Q: A lone arginine sits among the many glutamates of this site on an aspartyl protease from Eubacteriales. The binder is a nanobody.

Target sequence: MMVNLTFKHGLLYAEVELENNGKKVLISDVIVDTGAAHSIFLADYLNDLEIDIEENEELVVTYGYGGYANSSLRKRIEKISIGNIQLRDFKIDFGEIDPDERINGLLGLDFLKGAKVLIDLDELKIDMK

Starting binder: QVQLVETGGGLVQAGGSLRLSCAASGRNFIILIMAWFRQAPGTEREFVALIFGNGSAVYADSVKGRFVISRDNDKNMAYLQMNSLKSEDTAIYYCGALAVPRGDRRVTMKENFYWGQGTQVTVSS

In silico complex, binder last:
Amino acid sequence: MMVNLTFKHGLLYAEVELENNGKKVLISDVIVDTGAAHSIFLADYLNDLEIDIEENEELVVTYGYGGYANSSLRKRIEKISIGNIQLRDFKIDFGEIDPDERINGLLGLDFLKGAKVLIDLDELKIDMK
Amino acid sequence: QVQLVETGGGLVQAGGSLRLSCAASGRNFIILIMAWFRQAPGTEREFVALIFGNGSAVYADSVKGRFVISRDNDKNMAYLQMNSLKSEDTAIYYCGALAVPRGDRRVTMKENFYWGQGTQVTVSS
Repeated sequence: MMVNLTFKHGLLYAEVELENNGKKVLISDVIVDTGAAHSIFLADYLNDLEIDIEENEELVVTYGYGGYANSSLRKRIEKISIGNIQLRDFKIDFGEIDPDERINGLLGLDFLKGAKVLIDLDELKIDMK
Repeated sequence: QVQLVETGGGLVQAGGSLRLSCAASGRNFIILIMAWFRQAPGTEREFVALIFGNGSAVYADSVKGRFVISRDNDKNMAYLQMNSLKSEDTAIYYCGALAVPRGDRRVTMKENFYWGQGTQVTVSS
């Protein structure tokens, strides 16, 4: 079953759903980004999923363009999905995204490759292979 | 090395408010995350709140709506405004920080997390 993408501002966007402990959040304005190794969402969404933070959490630091450092919490969640395309028991980064980007997350190769998707750039659709 | 010093603890009546401060000091470091954890006697240290450099904040469920974390990036300060305090909030409060050296180098995550020595908060009923 194919899922529609939105093309705006030169980028591909989708809505992504996260689920953990019976809580769900639907995240709009997520870039579908084949150039990102890992999927990341704003840390604020951890508040919606009631995910506990422990003393020994996995912390990820990445360096971006211009030498700026970003940080995130790498958490395992029960489900991530785009329409009917889903992965379970999946590690996601929750962290900083530049507010001037006006985006809520990046759906990276960890999801796209793991879910074996096909992206049709002409029809602006994503489907399972 | 990064050193963290907590201040603002004390004795307060239930229903009251208290503001904790955490000062991070060190040379040639960027503070990426600042956080508060707490530990009551006989328990494990538990998460309270954390804040990213961009201002995104995450809270433990037990403090949502009552506590507000904030930071001043220029001064490397974090604050915890604690409102509607309950006896269950009695604990030693620890400031924590993820700090990395300035520059374009990657660092190991766990080697760069630093803790203060804690400040006691006691809520009397």

How do they meet?

A: All structures and binding outcomes here are computed predictions, with no assay behind them. Numbering runs sequentially along each chain, not by an antibody scheme. The binder's CDR2 lies against the target's helix at A43 to N47 and its loop at E96, while CDR1 and CDR3 cover strands carrying target L59, V61 and S71. Each substitution is made on the best design so far, the template.

Q: Binder L50, in CDR2, only grazes target I53 and L73. Is binding diminished in the L50Y design?

A: Yes, predicted binding is greatly diminished. No reliable pose emerges, so contacts cannot explain it, though a hydroxyl may be unwelcome beside those nonpolar side chains.

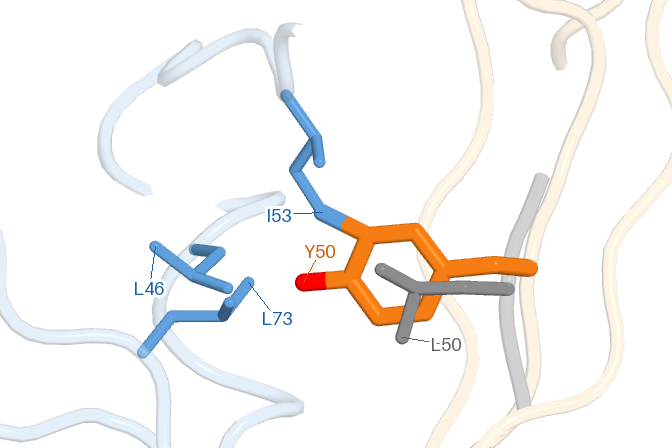
L50Y, with the old side chain gray, the new one orange, and target L46, I53 and L73 blue. Here and below, any dashes link polar atoms that lie close in one sampled model; only those that persist from model to model count as bonds in the text.

Q: Binder F52, also in CDR2, nestles against target A43, S71, S72, L73, G95 and E96. Is binding lost with F52H?

A: Yes, modelled binding declines sharply, and the binder's placement becomes uncertain. Histidine may be too small and polar to replace the phenyl ring.

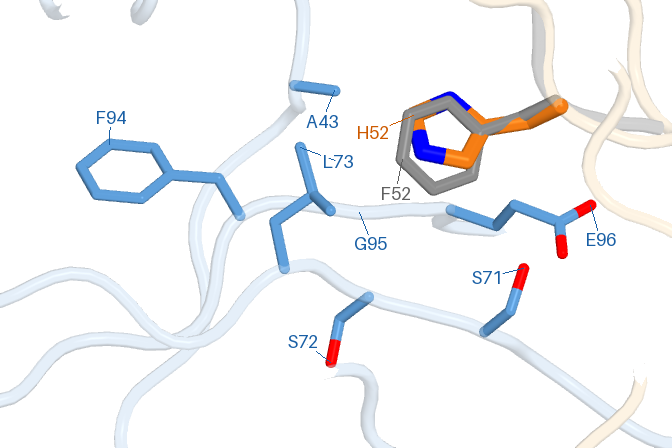
F52H laid onto the template's pose, near target A43, S71, L73 and E96.

Q: Back at binder L50, with its light touch on target I53 and L73, is L50F a stronger binder than the template, or a weaker one?

A: Neither; it is predicted to bind about equivalently, so leucine stays. The ring rests on both residues, but binder F52 loses target L73, perhaps cancelling the gain. Since a ring fits, tyrosine's hydroxyl looks like the problem in L50Y.

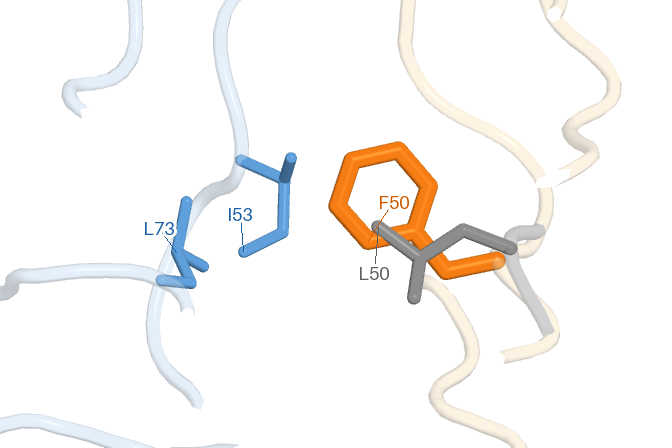
L50F beside target I53 and L73.

Q: Binder D104, in CDR3, brushes target Y63. How does D104E compare with the template?

A: It probably matches the template and is not kept. Glutamate only skims target V61 and Y63, and the same charge on a longer arm seems to change little.

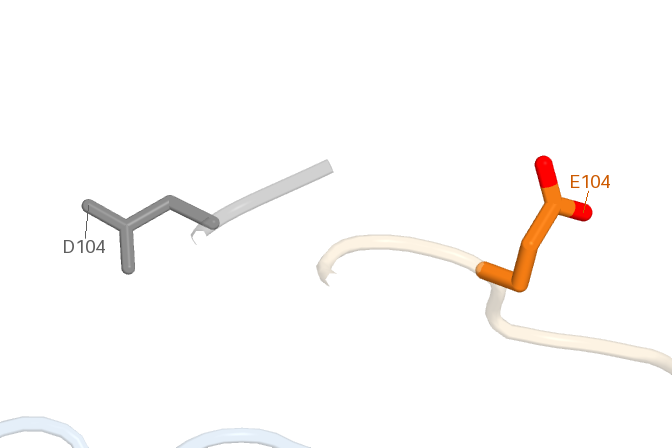
D104E, with the old binder laid onto the new pose and no target residue close enough to draw.

Q: Binder Y59, in CDR2, hydrogen-bonds through its backbone to target N47. Is binding diminished with Y59W?

A: Yes, it is predicted to be diminished. Tryptophan keeps that bond and leans on N47, while binder K64 stops packing there. The larger ring may simply displace a useful neighbour.

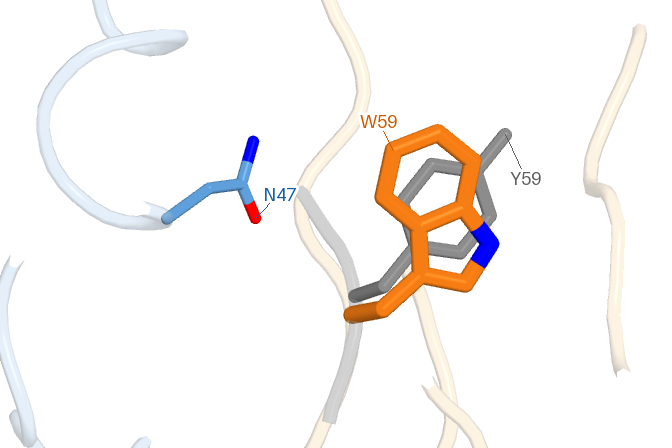
Y59W beside target N47.

Q: Is binding lost with F52N, which replaces the binder ring lying between target A43, L73 and G95?

A: Yes, computed binding declines steeply. The pose shifts, with asparagine touching target N70 and hydrogen-bonding to S71, and binder L32 leaves target V61, A69 and S71. The new polar bonds apparently cannot repay the lost packing.

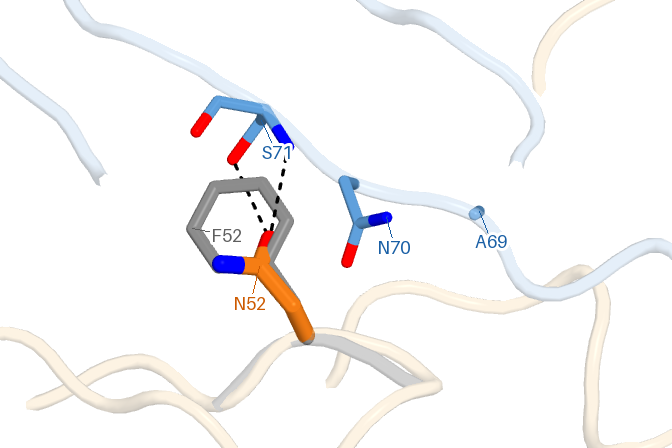
F52N near target A69, N70 and S71, with the old binder laid onto the new pose.

Q: Binder G53, in CDR2, just reaches target E96. Does G53R make a stronger binder or a weaker one?

A: A stronger one, by prediction, and it becomes the template. Arginine makes only glancing contact with target A69 and E96, so packing does not explain the gain. Attraction to this acidic surface might.

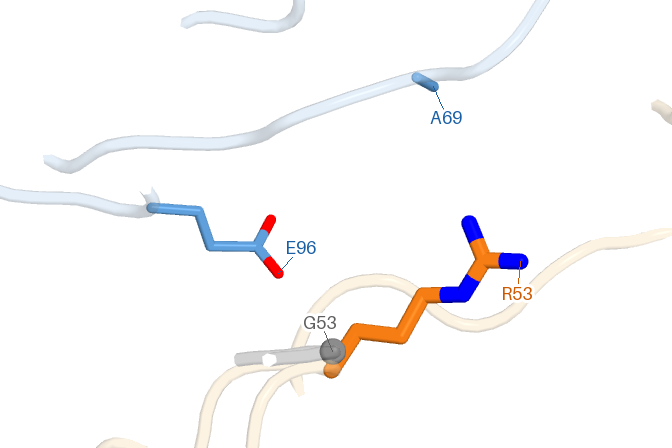
G53R near target A69 and E96.

Q: In this template, binder V58 of CDR2 sits against target A43, L46 and I53. How does V58L fare?

A: It probably underperforms the template. Leucine holds target L46 and I53 but loses A43, suggesting that compact valine fits the helix better.

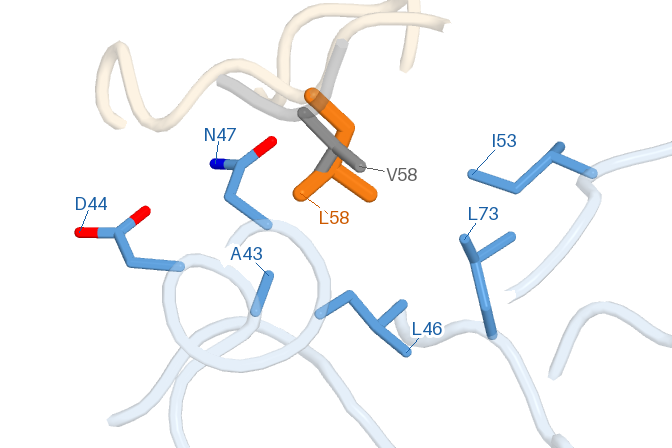
V58L among target A43, L46, N47 and I53.

Q: Binder V107, in CDR3, skims target V61 and Y63. Is binding diminished with V107T?

A: No; predicted binding is enhanced, and the template now carries G53R+V107T. Threonine merely brushes target Y63, so the contacts offer no clear cause. A polar group may suit this largely unpacked position.

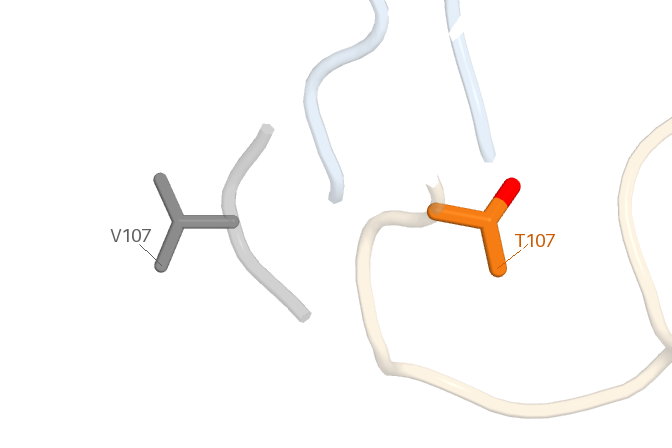
V107T, with the old binder laid onto the new pose and no target residue within drawing range.

Q: Is binding lost when that binder threonine, in faint contact with target Y63, is replaced in T107D?

A: No, it's roughly preserved in the prediction, and threonine stays. Aspartate finds no lasting contact, and binder M109 comes away from target L59 and V60. The position seems to accept different small polar residues.

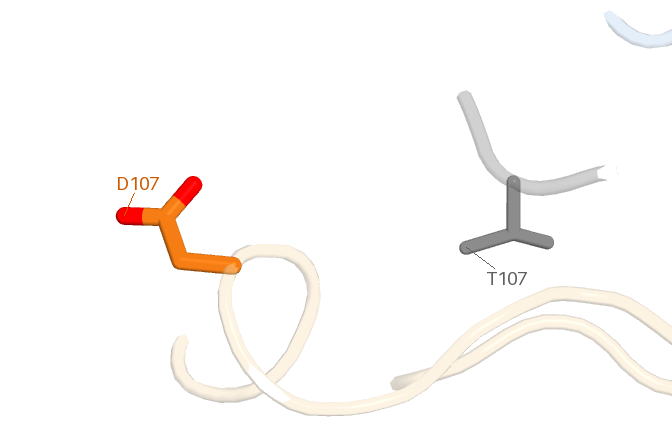
T107D, with the old binder laid onto the new pose and no target residue near enough to show.

Q: Binder D104 still only grazes target Y63. Is D104N stronger or weaker than the template?

A: Weaker, as modelled. Asparagine grazes Y63 too, while binder M109 loses target V60. Since glutamate is tolerated, the negative charge may matter, although no contact reveals a partner for it.

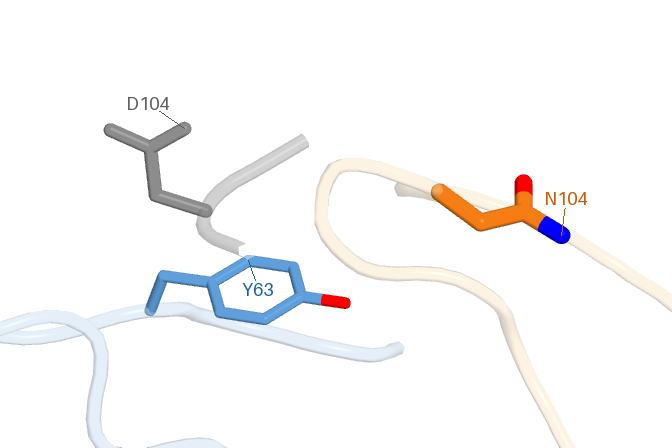
D104N near target Y63, with the old binder laid onto the new pose.

Q: Binder I33, in CDR1, rests on target S71. How does I33S affect the design?

A: It probably underperforms the template by a wide margin. Serine hardly reaches S71, binder L50 loses target I53, and binder M109 slides from target L59 and V60 to V61 and Y63. Isoleucine's bulk may brace the surrounding interface.

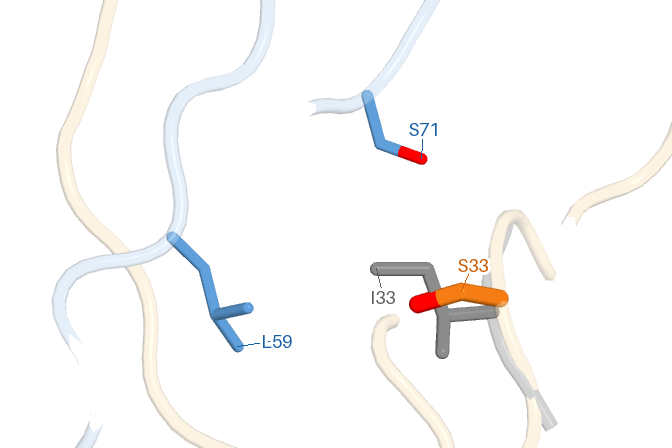
I33S near target L59 and S71.

Q: Is binding diminished with D104Y, which puts a ring where the binder's aspartate brushes target Y63?

A: Yes, computed binding is diminished. A backbone hydrogen bond to Y63 appears, but binder M109 loses target V60 and binder F113 loses target L59. This again fits a preference for an acidic side chain, perhaps to shape CDR3.

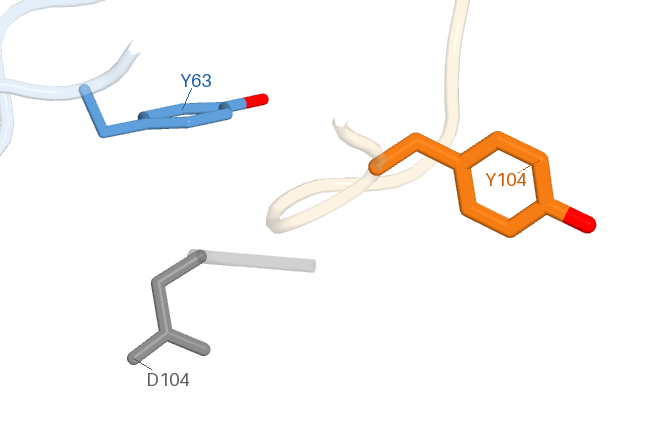
D104Y beside target Y63, with the old binder laid onto the new pose.

Q: Binder F52 now contacts target A43, S71, S72, G95 and E96. Is binding lost with F52Y?

A: Yes, expected binding declines drastically, leaving no trustworthy pose to inspect. Tyrosine adds only a hydroxyl, so the pocket may lack either room or a partner for it.

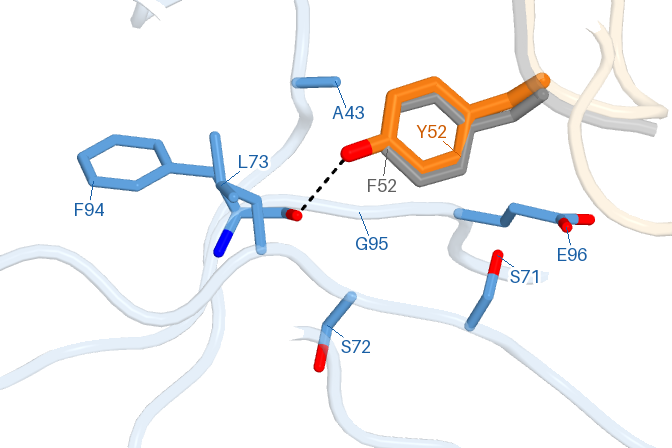
F52Y among target A43, S71, L73, G95 and E96.

Q: Binder E111, in CDR3, has no persistent contact with the target. Is E111A a stronger binder or a weaker one?

A: A stronger one in the prediction, and it joins the template. Alanine packs against target L59 and forms a backbone-to-backbone hydrogen bond with target E57, while the backbone of binder R106 bonds to target Y63. Removing a negative charge plausibly lets CDR3 settle beside this glutamate-rich strand.

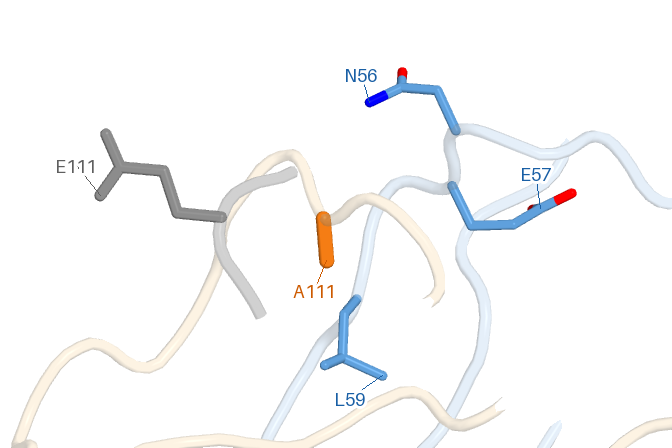
E111A near target N56, E57 and L59, with the old binder laid onto the new pose.

Q: Binder L98, also in CDR3, presses on target E57 and L59. How does L98A compare?

A: It probably underperforms the template. Alanine scarcely reaches target L59, binder M109 loses that residue too, and binder R106 gives up its bond to target Y63. Leucine likely helps seat the loop.

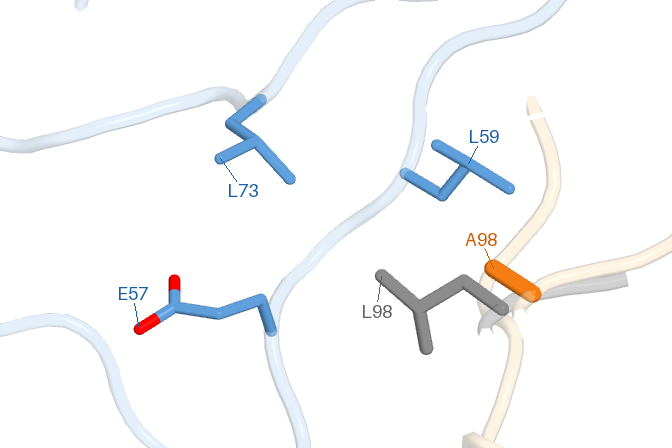
L98A near target E57, L59 and L73.

Q: In the current template, binder F52 meets target A43, S71, L73, G95 and E96. Is binding diminished with F52A?

A: Yes, it is predicted to be severely diminished, and no dependable arrangement of the pair emerges. A methyl group presumably leaves the ring's space unfilled.

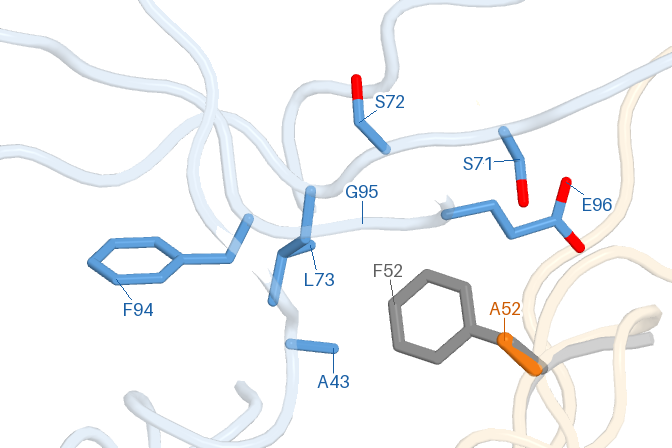
F52A among target A43, S71, L73, G95 and E96.

Q: Binder V58 now leans on target L46. Is binding lost with V58N?

A: Yes, modelled binding declines heavily. Asparagine keeps L46 and hydrogen-bonds to the backbone of target A43, but binder A57 loses its bond to target N47 and binder F52 loses target L73. A polar amide may unsettle this nonpolar contact and its neighbours.

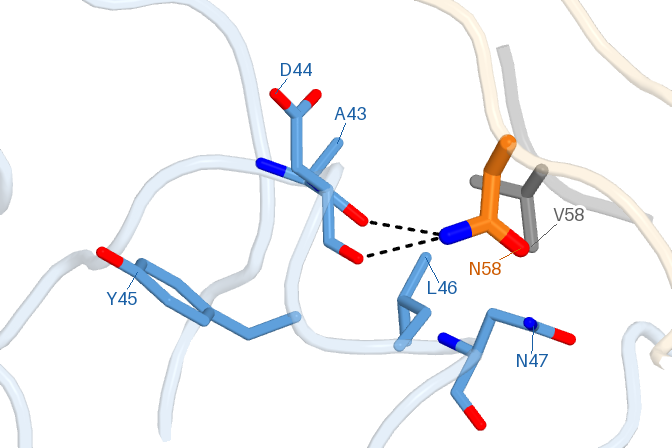
V58N beside target A43, D44, L46 and N47.

Q: Which design is best overall?

A: G53R+V107T+E111A, which is predicted to bind far better than the starting nanobody.

Final binder: QVQLVETGGGLVQAGGSLRLSCAASGRNFIILIMAWFRQAPGTEREFVALIFRNGSAVYADSVKGRFVISRDNDKNMAYLQMNSLKSEDTAIYYCGALAVPRGDRRTTMKANFYWGQGTQVTVSS

Its interface is modelled with confidence. CDR3 runs along the target like an added strand, with binder T107, M109, A111 and F113 pairing backbone to backbone with target V61, L59, E57 and E55, respectively.

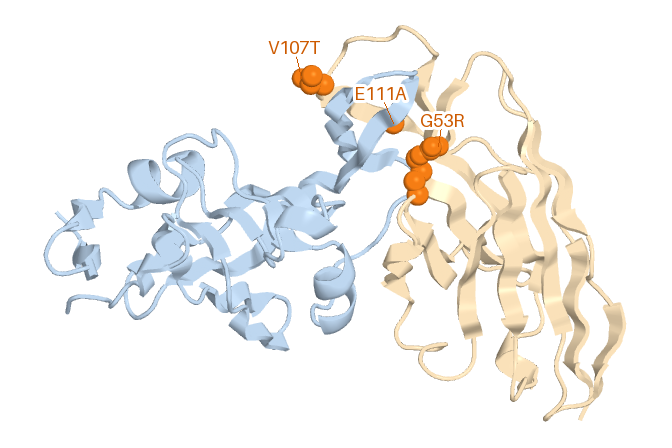
The final complex, with the target pale blue, the binder pale orange and the side chains of G53R+V107T+E111A as orange spheres.

Q: What does this target want from a binder?

A: The predictions favor a closely fitted nonpolar core. Above all, that means phenylalanine at binder position 52, against target A43, S71, L73, G95 and E96. Around it they favor isoleucine at binder 33, compact valine at 58 against the helix, leucine or phenylalanine at 50, and leucine at 98 over target L59. Tyrosine is preferred to tryptophan at binder 59.

Toward the edges of this acidic site, they favor arginine at binder 53, a small polar residue at 107, and alanine at 111, where the backbones pair. They disfavor shrinking the core residues, adding polar groups to them, even a single hydroxyl, and placing glutamate at binder 111. Negative charge is not unwelcome everywhere, however: at binder 104, the predictions favor keeping aspartate or glutamate.